Biochemist: The target is a peptidase of family M23 from Phyllobacteriaceae: MKLSKRRLALPAVLTSVLLVSGCVPQEHGWASVYKPAQFPKISVKMPANAPSISQEFLFTTNDAKHLGIDVIGKVGDPVIVVAAGWVARSYSEPMYGNRVVIEHGPDANGKRTVTVYKHLKDRLVTEGAMVARGQQIATLGTTGLLGGGIPHLHFELFRQAGGQGEVSADPHLYWVDGVGQVTCFDPAAVYDFSSFRMTYPVRCRGN

The starting nanobody, numbered sequentially rather than by an antibody scheme, is: QVQLQESGGGLVQPGGSLRLSCAASGTDYIPLLLGWYRQAPGKERELVASILDDGGATYAESVEGRFTISRDNVKNTLYLQMNSLKPEDTAMYYCRDIETGSWGQGTQVTVSS

Backbone model:
């Protein structure tokens, strides 16, 4: 009944960015262990060749909650889709910059998943296009005010809960290899699952 | 919303074994991700093992090699086979549908001579 889920066009303003990028010494194989808003904590295991995660789901700064994960990288790095689906939206807006929205459809239990890729430099796919797991859909950038000028991918996942609409969820629940087990896309692997499972939204070294 | 009911806890001597069961009901779908958690007195609840709908399992380091998680998707039941039990395994054990966050009420495991 609440009216207007407001369109939060307004900013969470501040800035997860200011804390983390200065404190991550490795560009690969590292993930932030700070998850104060989660209970029980998810232990994250990063492949050594995976670009590091600099900020986690529900990290809180100045009462603003981080509704995804931040993956560090360089401007122009490939951004790849985490699972097969189609491009629902591809657009730009002031706070999050260039962004792509991928729908993955209902899985065998009828639950829909949507993933969102933000702060992109280039968007390489058009609305309505089908995309395969691991397909490049964009390049990593710094766009949008909330990108803070620091190259990273802000990745969000929305999952249908209980037959209602999609709600924001911790991406660490859905890796191919299990809870917290960040899984690089491997083009030689077979990914044949009845339920939604995802691989990392950027290329890992050597893949 | 899924309803979860654990069973199979009890008192056992060090080196012994127990098998925990968790019946899931109240839904017509197969949960993507189920897990066993445990909480010892004075400690936070921690993940012991999790299992995907196709049987892919992940274990906490402290139990790997001793515990085996499994599931029967026809009966919608989750299991934990606990071997070589140690006093530090003493805890309340909880079944969880990890995706939805639903918990069972727990079953006590006590490892004591």
């Amino acid at each position: 009944m609440k009216l207007s889920k407001r369109r939060l066009a307004l900013p969470a303003v501040l800035t997860s960015v200011l804390l983390v990028s200065g404190c991550v010494p490795q560009e690969h194989g590292w993930a932030s262990v700070y998850k104060p808003a989660q209970f029980p904590k998810i232990s994250v295991k990063m492949p050594a060749n995976a670009p590091s995660i600099s900020q986690e789901f529900l990290f809180t700064t100045n009462d603003a909650k981080h509704l995804g994960i931040d993956v560090i990288g360089k401007v122009g790095d490939p951004v790849i889709v985490v699972a097969a689906g189609w491009v629902a939206r591809s657009y730009s807006e002031p706070m999050y910059g260039n962004r792509v929205v991928i729908e993955h459809g209902p899985d065998a239990n009828g639950k829909r998943t949507v993933t969102v890729y933000k702060h992109l430099k280039d968007r390489l796919v058009t609305e309505g296009a089908m995309v395969a797991r691991g397909q490049q859909i964009a390049t990593l950038g710094t766009t949008g005010l909330l990108g803070g000028g620091i190259p990273h991918l802000h990745f969000e996942l929305f999952r249908q809960a209980g037959g209602q609409g999609e709600v924001s969820a911790d991406p660490h629940l859905y890796w191919v290899d299990g809870v917290g087990q960040v899984t690089c896309f491997d083009p030689a692997a077979v990914y044949d699952f009845s339920s939604f499972r995802m691989t990392y939204p950027v290329r890992c070294r050597g893949n | 919303q899924v309803q979860l009911q654990e069973s199979g806890g009890g008192l056992v001597q060090p080196g012994g074994s127990l098998r925990l069961s968790c019946a899931a009901s109240g839904t017509d779908y197969i949960p993507l991700l189920l897990g066993w958690y445990r909480q010892a007195p004075g400690k936070e609840r921690e993940l012991v093992a999790s299992i995907l709908d196709d049987g892919g399992a992940t274990y906490a380091e402290s139990v790997e090699g001793r515990f085996t998680i499994s599931r029967d998707n026809v009966k919608n039941t989750l299991y934990l086979q606990m071997n070589s039990l140690k006093p530090e395994d003493t805890a309340m054990y909880y079944c969880r549908d990890i995706e939805t966050g639903s918990w069972g009420q727990g079953t006590q495991v006590t490892v004591s001579s």

Structural biologist: All the structures and binding changes here are computed predictions, not laboratory measurements.

Biochemist: The first round is R96K, in the nanobody's CDR3. What happens?

Structural biologist: The predicted effect is strongly negative. The binder's Arg96 only grazes target Pro40, yet with lysine the model cannot place the nanobody reliably. Such a faint contact doesn't explain the loss. The starting design remains the running best.

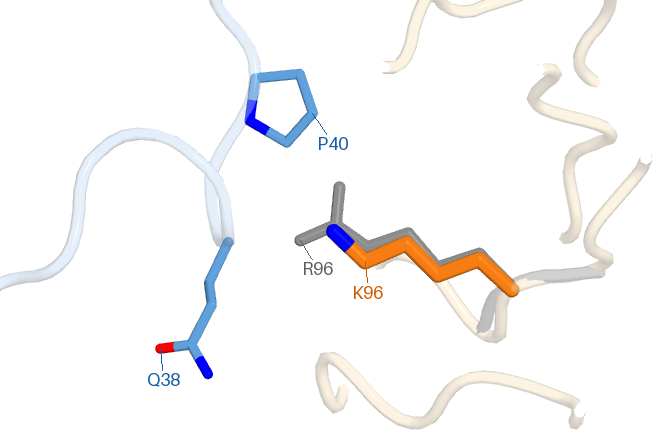
R96K near target Gln38 and Pro40, with the old side chain in gray, the new one in orange and target residues in blue. These views use one predicted model apiece and draw its polar contacts as dashes; only those that persist from model to model count as bonds in the text.

Biochemist: What about G56K, in CDR2?

Structural biologist: It is predicted to bind better and becomes the running best. The binder's Gly56 has no consistent contact, whereas lysine rests against target Asp177. A long, positive side chain plausibly suits that acidic loop residue, although no salt bridge appears.

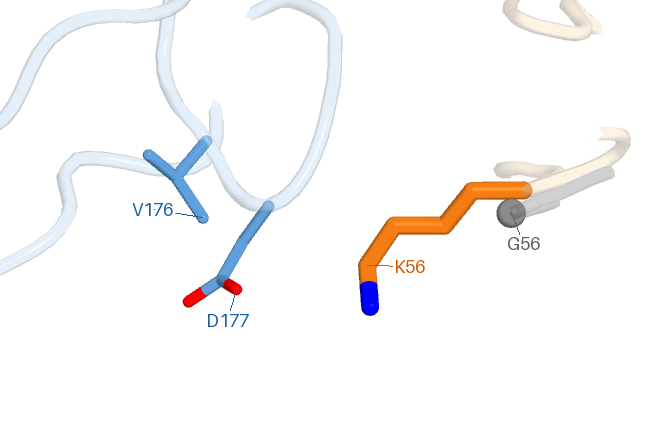
G56K beside target Val176 and Asp177.

Biochemist: And D53N, in the same loop?

Structural biologist: By the model, that variant is much less likely to bind. The binder's Asp53 hydrogen-bonds to target Ser195 and forms a salt bridge with target Arg197. Asparagine, similar in shape but neutral, keeps only the hydrogen bond, which suggests the charge matters. Aspartate stays.

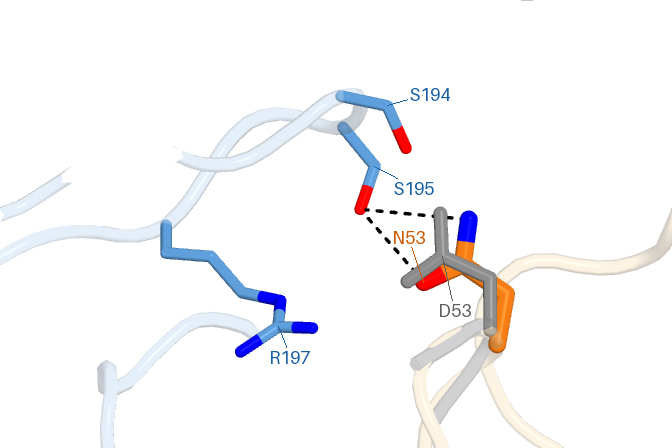
D53N with target Ser194, Ser195 and Arg197.

Biochemist: How does L33I, in CDR1, fare?

Structural biologist: Its predicted effect is positive, so it joins G56K in the running best. The binder's Leu33 lies against target Val179, and isoleucine keeps that contact while also reaching Leu173 in a target helix. Branching closer to the backbone seems to fit this hydrophobic patch better.

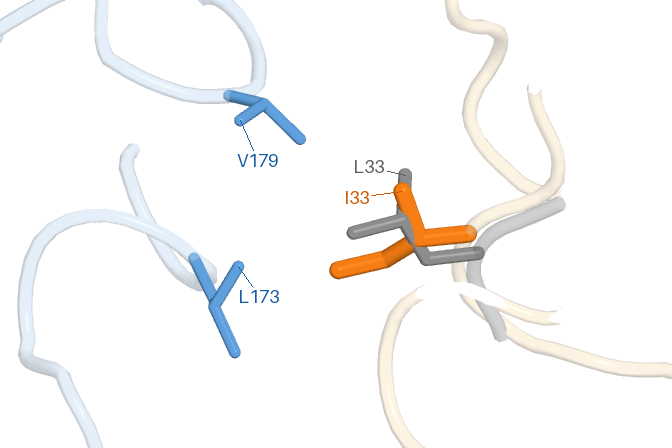
L33I next to target Leu173 and Val179.

Biochemist: This round combines L32G in CDR1 with S50R and L52A in CDR2. What is the result?

Structural biologist: Predicted binding is far worse, and none is kept. In the running best, binder Leu32 meets target Tyr174 and Ser195, Ser50 meets target Val179, and Leu52 meets target Gly178 and Arg197. The variant has no dependable binding position. Trimming two leucines while putting a bulky charge beside a valine could spoil the packing, but the individual effects can't be separated.

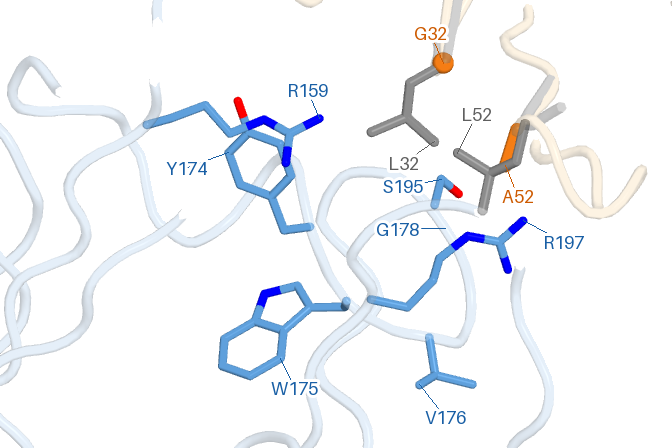
L52A and L32G, with the variant laid onto the earlier design's pose, near target Tyr174, Gly178, Ser195 and Arg197.

Biochemist: What does D54A do in CDR2?

Structural biologist: It has a large negative effect on predicted binding and is dropped. The binder's Asp54 forms a salt bridge with target Arg197, while alanine hardly reaches it. Losing that charge pair is the likely cost.

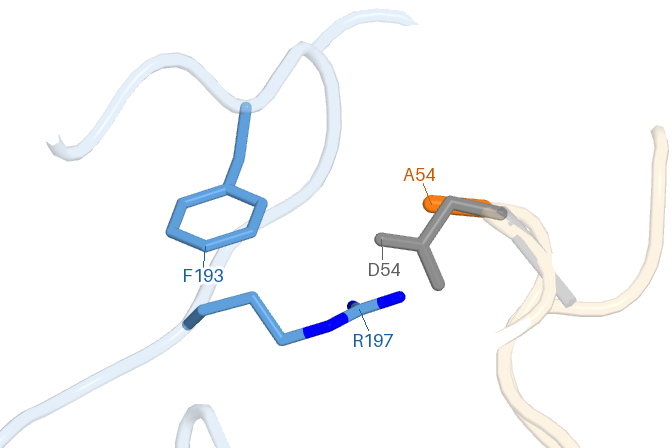
D54A beside target Phe193 and Arg197.

Biochemist: And L32F, I33M and D54E together?

Structural biologist: The model makes binding far less likely, so the running best stands. It finds no convincing arrangement to replace the one in which binder Leu32 and Ile33 sit around target Leu173, Tyr174 and Val179, and Asp54 pairs with target Arg197. Each mutation keeps its residue's general chemistry but adds length or bulk. Fit may be the problem, though no single mutation can be blamed.

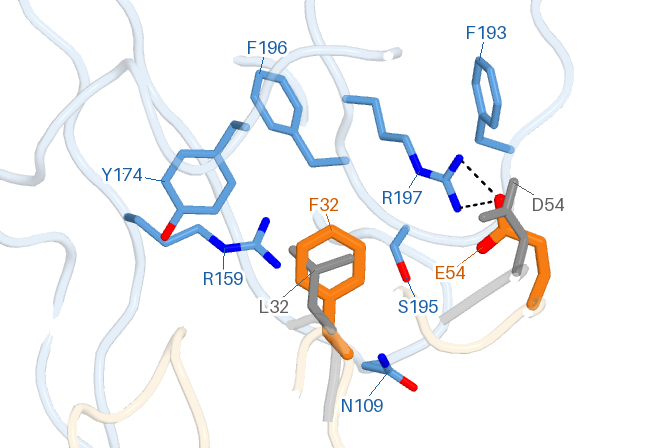
L32F and D54E among target residues including Tyr174, Ser195 and Arg197.

Biochemist: Back at binder position 56, what about K56Q?

Structural biologist: It is predicted to bind worse, so lysine stays. Glutamine still lies against target Asp177 and adds a hydrogen bond to its backbone, but binder Leu52 loses touch with target Gly178. The new bond apparently doesn't make up for that loss and the missing positive charge.

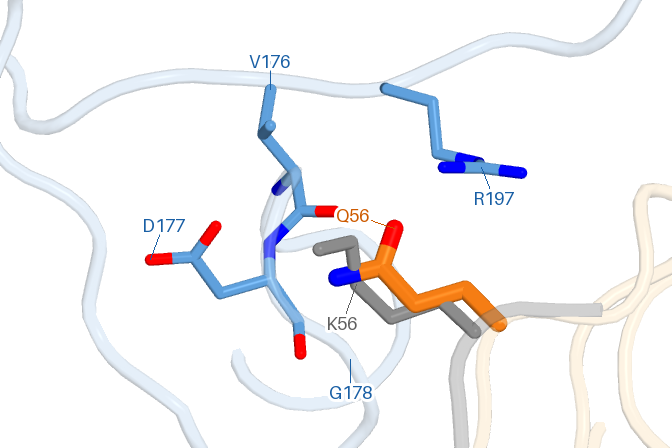
K56Q with target Val176, Asp177, Gly178 and Arg197.

Biochemist: How does D54Y compare with the running best?

Structural biologist: Its predicted binding is much worse, and it is set aside. Tyrosine hydrogen-bonds to the backbone of target Val176 and leans on target Phe193 and Arg197, while binder Leu32 also reaches that arginine. But the aspartate's salt bridge is gone, and the added contacts seem a poor substitute.

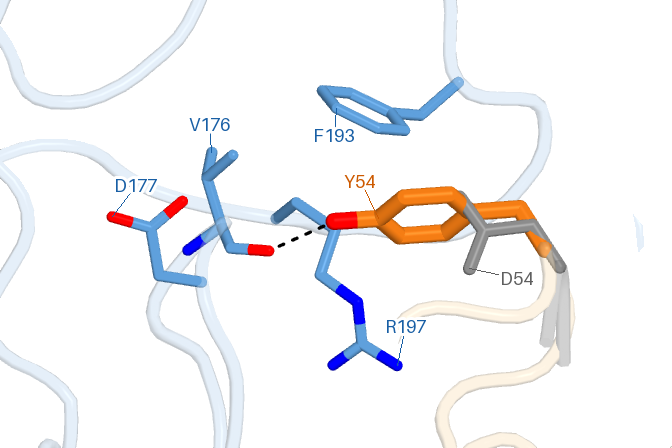
D54Y near target Val176, Phe193 and Arg197.

Biochemist: And D54G?

Structural biologist: The predicted effect is negative, so the binder keeps Asp54. Glycine leaves only a glancing contact with target Arg197 in place of the salt bridge, again pointing to the charge pair. The contacts don't explain why it costs less than alanine or tyrosine.

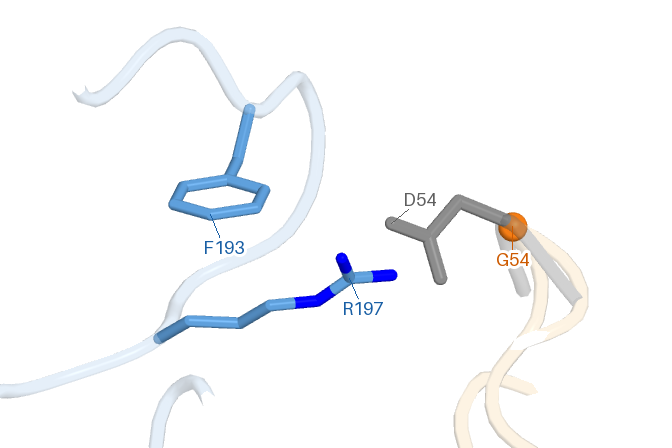
D54G alongside target Phe193 and Arg197.

Biochemist: What comes of combining Y29L in CDR1 with L52M and D53V?

Structural biologist: That design is less likely to bind, by the model, and isn't carried forward. Binder Leu29 keeps the tyrosine's contact with target Asn109. Met52 holds on to target Arg197 but not Gly178, which binder Thr58 now meets. Valine at 53 gives up both the hydrogen bond to target Ser195 and the salt bridge to Arg197. That could account for the decline, but this round doesn't isolate it.

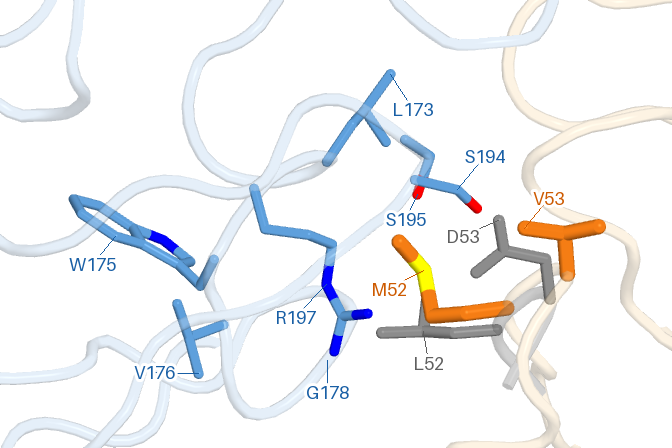
L52M and D53V near target Gly178, Ser195 and Arg197.

Biochemist: What about L52G alone?

Structural biologist: It is predicted to bind worse, leaving the running best unchanged. The binder's Leu52 covers target Gly178 and Arg197, whereas glycine just brushes the arginine. Binder Thr58 again picks up Gly178, but that seems not to replace the leucine's bulk.

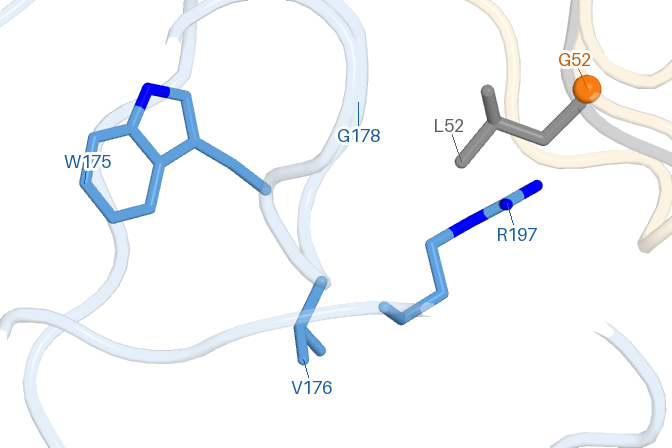
L52G with target Trp175, Val176, Gly178 and Arg197.

Biochemist: How does D53Y turn out?

Structural biologist: The predicted effect is strongly negative, and aspartate is retained. Tyrosine merely skims target Ser194 and Ser195, without the hydrogen bond to Ser195 or the salt bridge to Arg197. Target Tyr174 also trades its contact with binder Leu32 for one with Ile33. A small acidic side chain appears to suit this polar spot much better than a large ring.

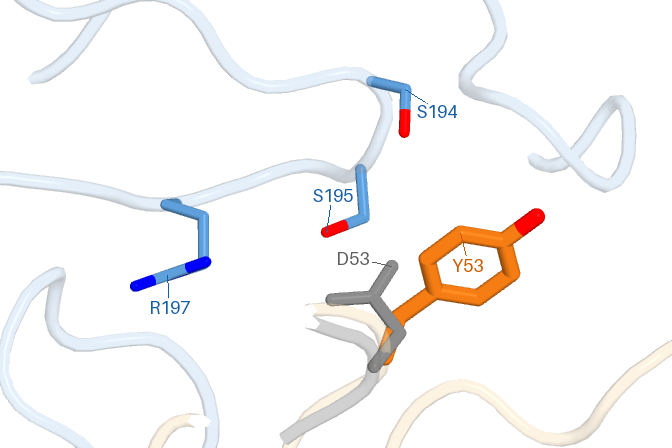
D53Y beside target Ser194, Ser195 and Arg197.

Biochemist: And L52F?

Structural biologist: By the model, it is more likely to bind, and it enters the running best. Phenylalanine keeps the leucine's contacts with target Gly178 and Arg197 and extends to target Tyr174 and Val179. Binder Asp53 loses its salt bridge to Arg197, so that pairing is dispensable in this setting. The broad ring probably compensates by covering more surface, and aromatic rings often sit well against arginine.

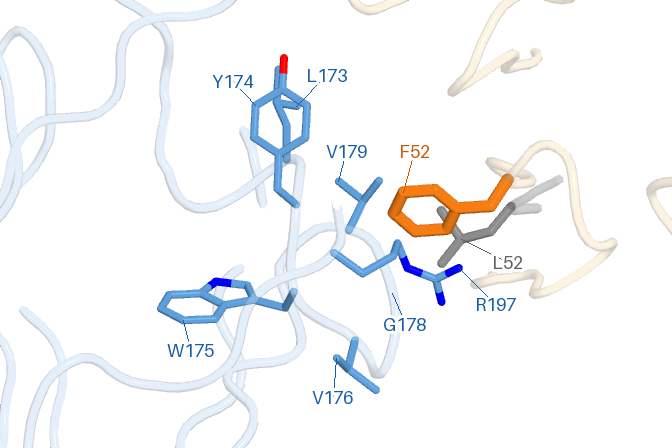
L52F amid target Tyr174, Gly178, Val179 and Arg197.

Biochemist: This round has one mutation in each CDR: I30P, A57P and I98L. What happens?

Structural biologist: Together they are predicted to bind better, and all three are carried forward. Binder Pro30 preserves the backbone hydrogen bond to target Asn109, and position 57 has no lasting contact before or after. Leu98 keeps the isoleucine's contact with target Leu173 and adds Val179. Elsewhere, binder Tyr29 gains target Gly110, while target Asn109 gains packing from binder Leu32 and a hydrogen bond from Asp53. The prolines may stiffen their loops and the leucine may fit more snugly, but the credit belongs to the set.

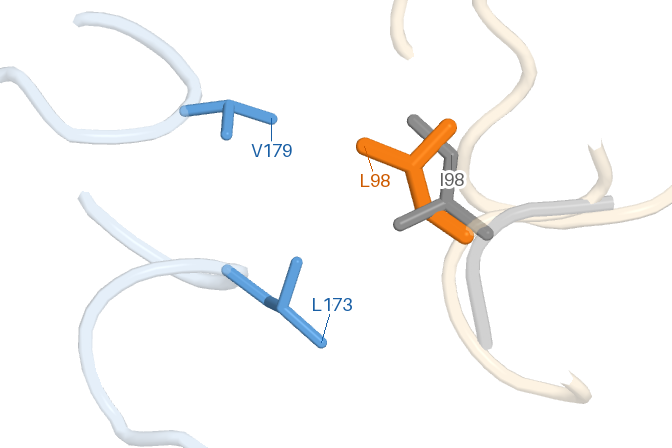
I98L next to target Leu173 and Val179.

Biochemist: What does D54Q do on that background?

Structural biologist: Predicted binding becomes far worse, so it is discarded. Neutral glutamine can't reproduce the salt bridge from binder Asp54 to target Arg197, and the model no longer settles on a trustworthy complex. Polarity without charge seems insufficient here.

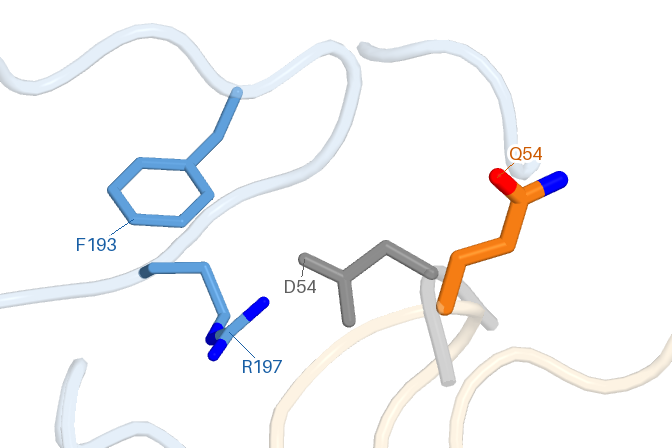
D54Q, with the variant superimposed on the earlier design's pose, near target Phe193 and Arg197.

Biochemist: What about T100E, in CDR3?

Structural biologist: The predicted effect is roughly neutral, and the running best keeps threonine. The binder's Thr100 scarcely meets Lys111 on a target strand. Glutamate makes a salt bridge with it, but binder Arg96 loses its contact with target Pro40. Those changes may cancel, or the new pair may gain little over interacting with water.

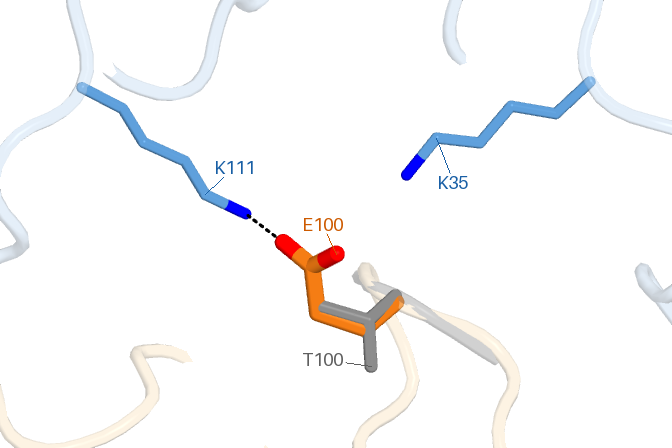
T100E with target Lys35 and Lys111.

Biochemist: And P31W in CDR1, together with S50D and K56H?

Structural biologist: That combination is much less likely to bind, by the model, and is not adopted. The binder's Pro31 lightly touches target Asn109, while tryptophan finds no stable partner. Asp50 still meets target Val179, placing a charge beside a hydrophobic group, and His56 stays on target Asp177, adding a hydrogen bond to its backbone.

The CDR1 contacts also shift. Binder Asp28 gains a salt bridge to target Lys111, and Ile33 gains contact with target Val179. However, Tyr29 leaves target Asn109 and Gly110, and Pro30 swaps its hydrogen bond to Asn109 for simple packing. That disturbance may contribute, though each mutation's share is unknown.

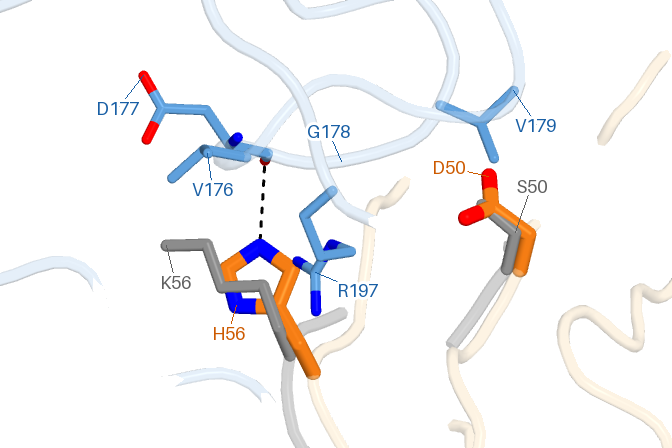
K56H and S50D near target Asp177, Gly178 and Val179.

Biochemist: Which design is best overall?

Structural biologist: The one carrying I30P, L33I, L52F, G56K, A57P and I98L. It is predicted to bind far better than the starting nanobody, and the model is confident of its interface. Its sequence is: QVQLQESGGGLVQPGGSLRLSCAASGTDYPPLILGWYRQAPGKERELVASIFDDGKPTYAESVEGRFTISRDNVKNTLYLQMNSLKPEDTAMYYCRDLETGSWGQGTQVTVSS

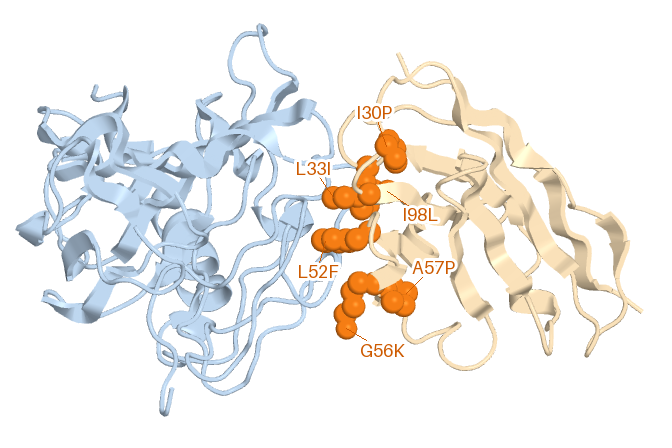
The whole final complex, with the target in pale blue, the binder in pale orange and side chains that differ from the start as orange spheres.

Biochemist: So what does this target want from a binder?

Structural biologist: The predictions favor two aspartates in CDR2. Binder Asp54 pairs with target Arg197, and Asp53 ends up hydrogen-bonded to target Asn109 and Ser195. Beside them, they favor an aromatic Phe52 against target Tyr174, Gly178 and Arg197, and a positive Lys56 against target Asp177.

The favored design also covers the target's Leu173, Tyr174 and Val179 with branched hydrophobic side chains at binder positions 32, 33 and 98, and holds target Asn109 through Tyr29 and the backbone of Pro30. Pro30, Pro57 and Leu98 are supported only as a group. Binder Glu99 forms salt bridges with target Lys111 and Arg159, and framework Tyr37 and Trp103 rest on target Pro40, though no round tests those three binder positions.

The predictions argue against neutralizing either aspartate, stripping the side chain from position 52, or assuming that a conservative swap such as R96K is safe. Extra hydrogen bonds or salt bridges don't reliably improve predicted binding when established contacts are lost in exchange.